Recognition of SecB by a 63-residue minibinder

The surface that the binder covered lay on the preprotein translocase subunit SecB from an unclassified Treponema, and consisted mostly of β-strands, with an adjoining loop rich in charged residues. All structures and effects on binding described here were computed, and none was checked by experiment.

Target sequence: MNNEYTEFVKAIELSAVNLVESHEKVFFTPSDAQLDKVKIDTEHAYNKDDPINQDSTLLNHHKYKFTFSVDDKTYFVAEYIVFIAFTIKDKETVERLLKIEEIKQMFINKQIDRLVWSYLRGIVMDAFNKHSLRPIPLPLLC

Starting binder: SEFDVDDSLFSPRIQSRYLTPEQAAEFRRLRAELRAAGDEEGLRQLRNRYAWIIYRASRAQAA

The two are predicted to dock like this:
């Protein structure tokens, strides 16, 4: 499986990470004392039809919702849809290996671990700044 | 977990932002026809095609 996943990764090249949709809402501004106890709830989903294979491109979609709360009250919500595109360098290899469910799951999980989370960390930091809120960074993934 | 691509990726806001009025009208018409026919493969292909169009538009709007 590791050899097959390595073969798959060599058959593609990352070409884009695009923020397609963002929706951010501030409910109230917490006090500085409240910000020592921020709770972050994260919801993630991906499109069940992913990856979409068209025109020599693999296209993936991730949806995230981050809910920030203090004292059990939500003060900021940020929702995002991110497109990730890969150029296909070896069509036969990609078509063969994407039939293997474990390869598909590894591909999606590696996108999260290596691309999407760090990308969204920056986006969320900018979102706090745009709304005059003290930034709360996304935690490291376990 | 999974999300419903029609509810999220093809929302009216996404259609308005990334599709021309003509493209959005064509997408909605084709989707309605395929839904009425119960053509699940046709719906999958339509969604894949328009996801690609949205992706291309989103690349062009990103600096």

In each round, a script mutated the running best, and the variant was compared with it. All mutations refer to the binder.

Round 1. Introduced into the starting design, N48R/W52F produced a predicted gain in binding, and the variant became the running best. Both positions lay in the binder's fourth helix. R48 kept the asparagine's contact with target I52 and added a hydrogen bond to the backbone of target N53. F52 covered target Q54, D55, T57 and L59, as tryptophan had. Arginine's longer reach may have helped, but neither mutation was tested alone.

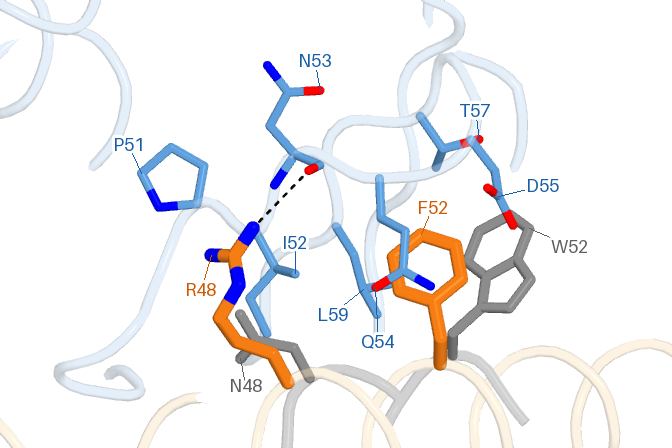
N48R/W52F near target I52, N53, Q54 and L59, with old side chains gray, new ones orange and target residues blue. Only one of the repeated predictions is pictured each time, with dashes for its possible hydrogen bonds; the discussion ignores those that don't recur across predictions.

Round 2. With Y18M/I54V, predicted binding went down, and the pair was discarded. Y18, in the second helix, had rested against target V20 and hydrogen-bonded to its backbone; methionine, lacking the hydroxyl, only grazed it. In the fourth helix, the smaller V54 still met target F83. The lost tyrosine contacts offered the likelier explanation.

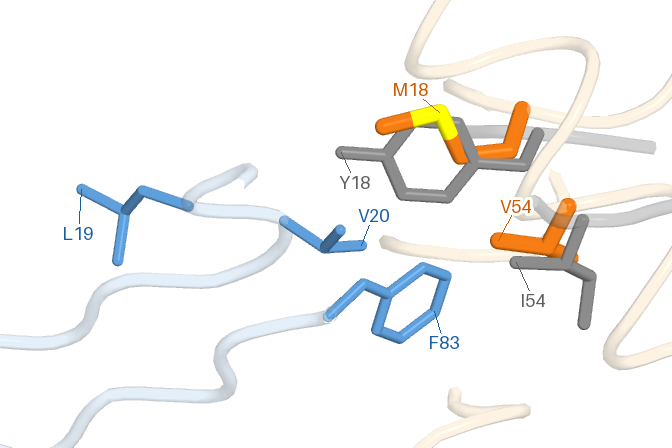
Y18M/I54V beside target L19, V20 and F83.

Round 3. When the binder took on R47A, its modeled engagement was preserved, and the running best stood. This fourth-helix arginine had formed a salt bridge with target D49 while lying near the positive target K48. Alanine made no lasting contact, so lost attraction and relieved repulsion may have roughly canceled.

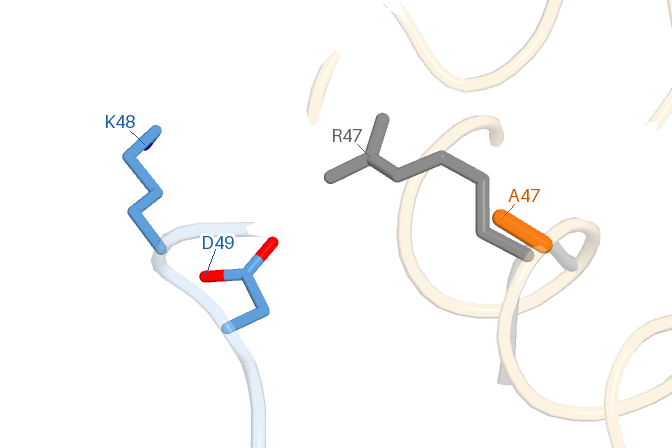
R47A beside target K48 and D49.

Round 4. Carrying R17F/S58W, the binder was predicted to bind less readily, and neither mutation was kept. R17, in the second helix, had paired with target E21 and hydrogen-bonded to the backbone of target V20; phenylalanine could do neither. In the fourth helix, W58 leaned against target N18, but the hydrogen bond to that residue was gone. Either loss of polar contact could have been responsible.

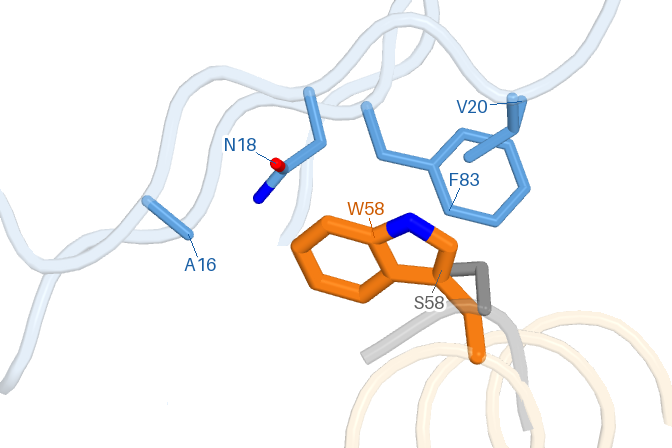
S58W among target A16, N18, V20 and F83.

Round 5. Introduced into the running best, F52T produced a loss in predicted binding and was dropped. The phenyl ring had spread across target Q54, D55, T57 and L59, whereas threonine scarcely reached this patch. Binder S8 also lost its hydrogen bond to target K63. This lone mutation suggested that position 52 needed a large side chain to cover the surface.

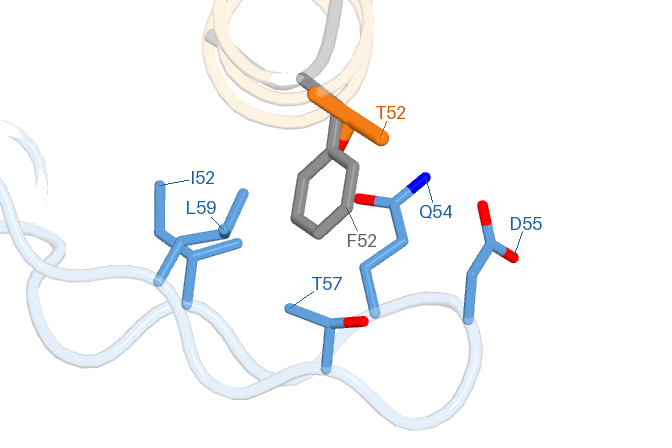
F52T facing target I52, Q54, D55, T57 and L59.

Round 6. With I14L/R47Y, computed binding stayed about level, and the running best was retained. In the second helix, leucine traded isoleucine's contact with target E21 for the nonpolar target V20 and I81. Y47 gave up the salt bridge to target D49 and merely brushed target N47. Binder L9 gained contacts while the N-terminus lost its backbone hydrogen bonds to target Y46, so gains and losses may have balanced.

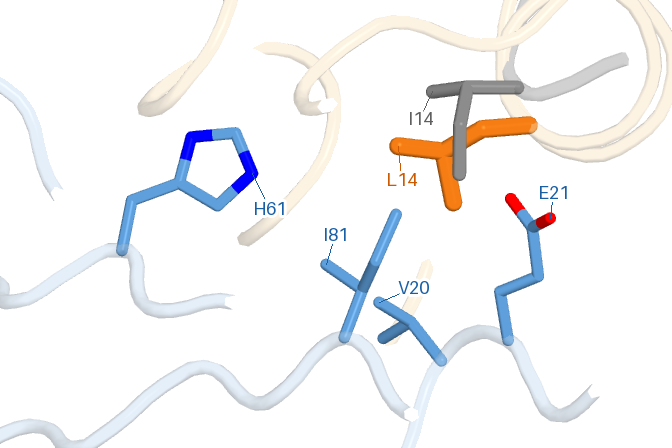
I14L among target V20, E21, H61 and I81.

Round 7. When the binder took on I14K/I54L, its predicted engagement was severely impaired, and the pair was rejected. I14 had lain against target E21 and I54 against target F83, but the variant could not be placed reliably, leaving its contacts unknown. Lysine may have brought charge too near nonpolar surface, or leucine's different branching may have fitted poorly.

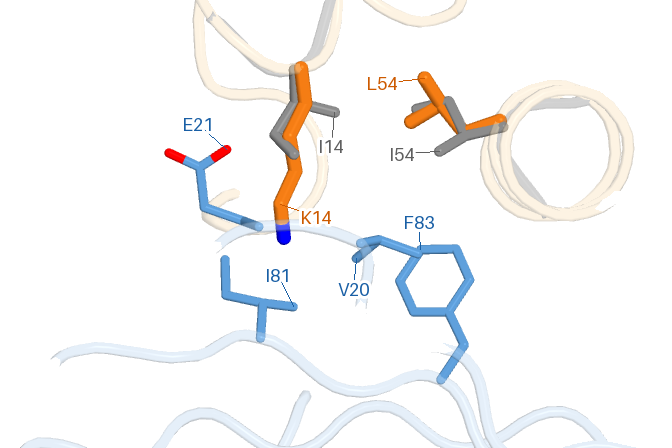
I14K/I54L, overlaid on the earlier design's pose, near target V20, E21, I81 and F83.

Round 8. Carrying R44N/Y55L, the binder was expected to bind far less readily, and the variant was set aside. Again, no dependable binding arrangement emerged. Of these fourth-helix residues, R44 had only skimmed target D49, whereas Y55 had covered the hydrophobic target L59, F83 and A85. Removal of that broad ring was the more plausible cause, though it was not isolated.

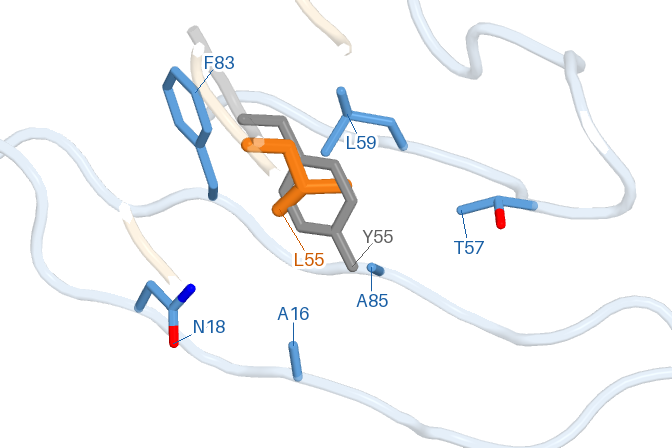
Y55L near target T57, L59, F83 and A85.

Round 9. Introduced alone, A51I produced a predicted gain in binding and entered the running best. Alanine, in the fourth helix, had hardly reached target I52, L59, H61 and F83; isoleucine nestled against them all, apparently filling a largely hydrophobic hollow. The binder's N-terminal loop also shifted, losing its backbone hydrogen bonds to target Y46 as binder F3 gained contact with target E43, H44 and Y64.

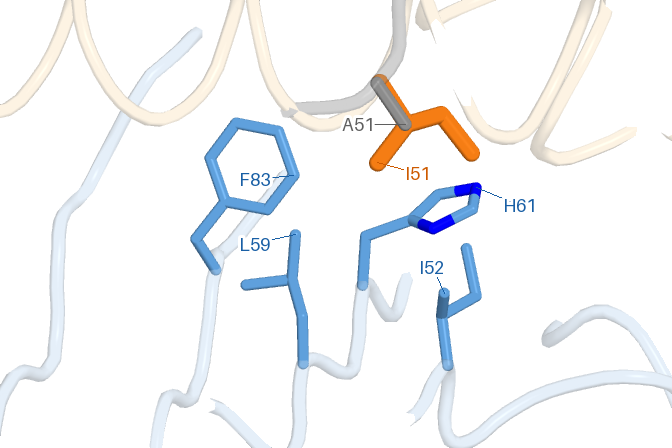
A51I among target I52, L59, H61 and F83.

Round 10. With S8E/F52W, predicted binding went down, and both mutations were left behind. In the first helix, glutamate replaced serine's hydrogen bond to target K63 with a salt bridge, but approached the like-charged target E79. W52 exchanged contact with target I52 for target D55. Repulsion or the bulkier ring could have been the cost, the latter in keeping with round 1.

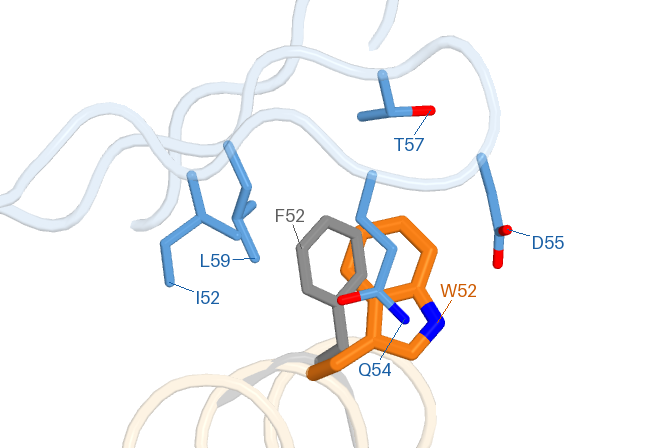
F52W against target I52, Q54, D55, T57 and L59.

Round 11. When the binder took on S8D/I51F, its modeled engagement was impaired, and the running best stood. D8 formed a salt bridge with target K63 in place of serine's hydrogen bond. F51 kept target I52 and H61 but lost target L59 and F83, suggesting that a rigid ring fitted the hollow poorly. The acid at position 8, a feature shared with round 10, could also have contributed.

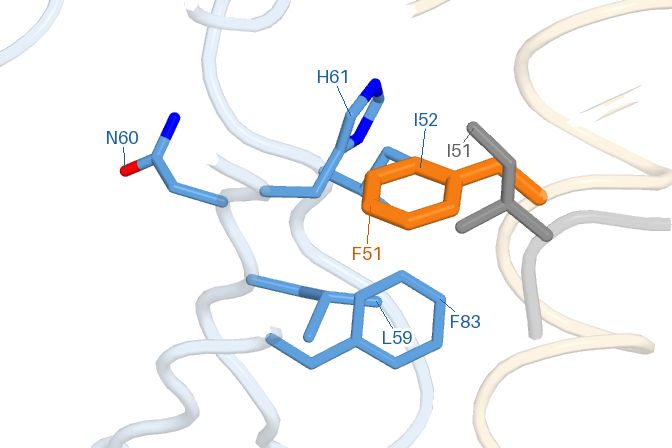
I51F near target I52, L59, H61 and F83.

Round 12. Carrying F3L/I14V, the binder was predicted to bind much as before, and the pair was not adopted. In the N-terminal loop, leucine preserved phenylalanine's contacts with target E43, A45, K63, Y64 and K65, losing target H44. V14 still met target E21. Both positions seemed to tolerate a somewhat smaller hydrophobic residue.

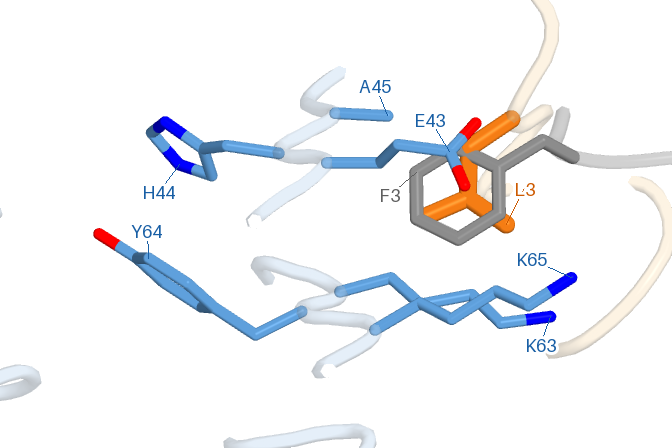
F3L among target E43, H44, A45, K63, Y64 and K65.

Round 13. Introduced into the running best, V5P/Y50F produced a gain in predicted binding and was carried forward. Proline, in the first helix, kept target A45 and Y46 but relinquished valine's contacts with target N47, H61, H62 and K63. Neither ring at position 50, in the fourth helix, consistently reached the target. The contacts did not explain the gain; proline may have steadied the start of its helix.

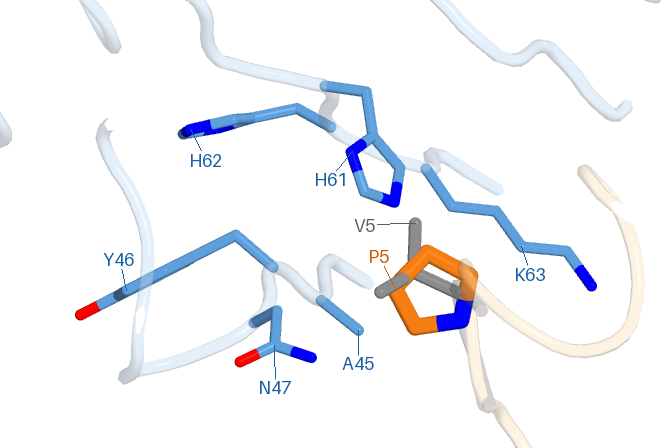
V5P beside target A45, Y46, N47, H61, H62 and K63.

Round 14. With F3T/R48Y, computed binding went down, and the variant was discarded. Threonine retained only a glancing contact with target A45, abandoning the rest of the patch that F3 had covered. Y48 lay against target I52, as arginine had. Given the tolerance of leucine in round 12, position 3 probably needed more nonpolar bulk, although the loss of the arginine's charge might also have mattered.

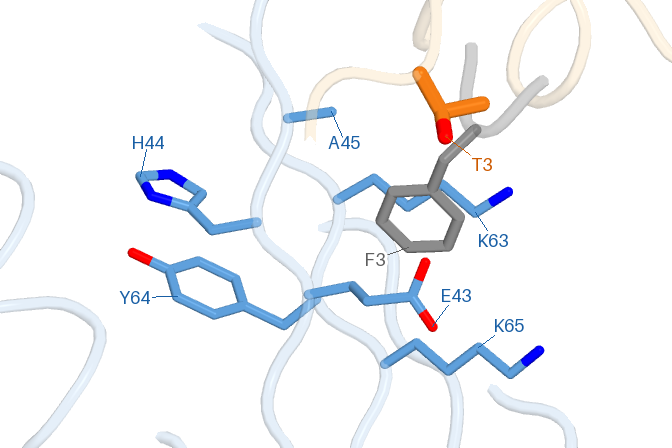
F3T near target E43, H44, A45, K63, Y64 and K65.

Round 15. When the binder took on R35E/R47Q, its predicted engagement was enhanced, and the variant became the running best. Position 35, in the third helix, made no persistent target contact before or after. Q47 gave up the arginine's contact with target N47 and its salt bridge, by then with target D50. Elsewhere, binder D4 paired with target K48 and binder R17 with target E21. Any benefit seemed indirect, perhaps arising from the altered charge distribution.

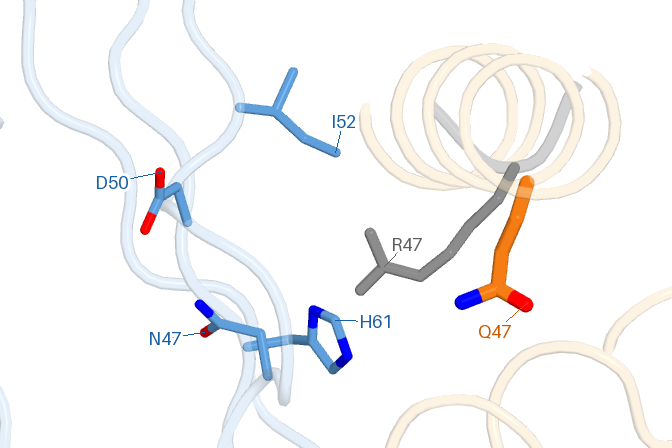
R47Q near target N47, D50, I52 and H61.

Round 16. Carrying Y55R/S58W, the binder was predicted to bind far less readily, and the pair was rejected. No trustworthy complex could be modeled. Y55 had covered target L59, F83 and A85, a nonpolar patch ill suited to arginine's charge, and S58 had hydrogen-bonded to target N18. The result echoed rounds 4 and 8 without separating the two mutations.

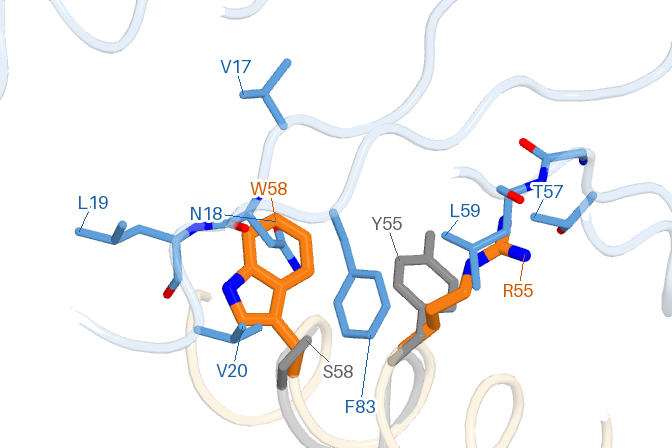
Y55R/S58W, overlaid on the earlier design's pose, near target N18, V20, L59 and F83.

The best design overall came from round 15 and carried V5P/R35E/R47Q/N48R/Y50F/A51I/W52F. Its interface was modeled with confidence, and it was predicted to bind far better than the starting design.

Final binder: SEFDPDDSLFSPRIQSRYLTPEQAAEFRRLRAELEAAGDEEGLRQLQRRFIFIIYRASRAQAA

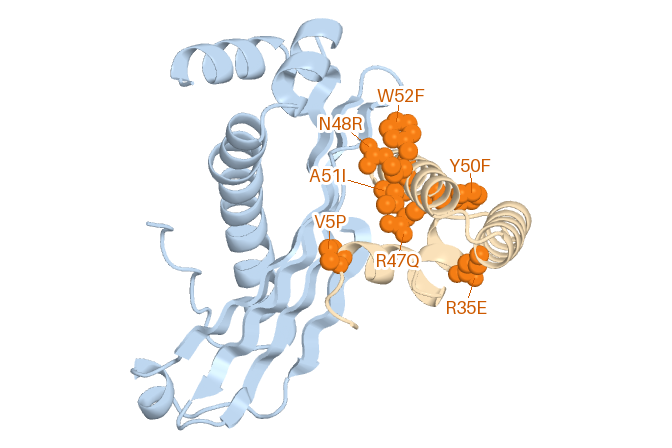
The final complex, with the target pale blue, the binder pale orange and side chains that differ from the start shown as orange spheres.

The predictions favored a hydrophobic face on the binder's fourth helix: isoleucine at 51 in the hollow by target I52, H61 and F83, phenylalanine at 52 over target T57 and L59, and I54 and Y55 against target F83. They also favored phenylalanine or leucine at binder position 3, and accepted isoleucine, leucine or valine at 14. Around this core, the preferred design used R17 and Y18 to hydrogen-bond to the backbone of target V20, small polar serines at 8 and 58 to meet target K63 and N18, and R48 to reach the acidic loop at target D49. Binder position 47 needed no salt bridge.

The clearest thing to avoid was a small polar residue at binder position 52. On the less certain evidence of paired mutations, the predictions also disfavored replacing Y55, R17 or Y18, or placing threonine at 3, an acid at 8, lysine at 14, phenylalanine at 51, leucine or valine at 54, or tryptophan at 58.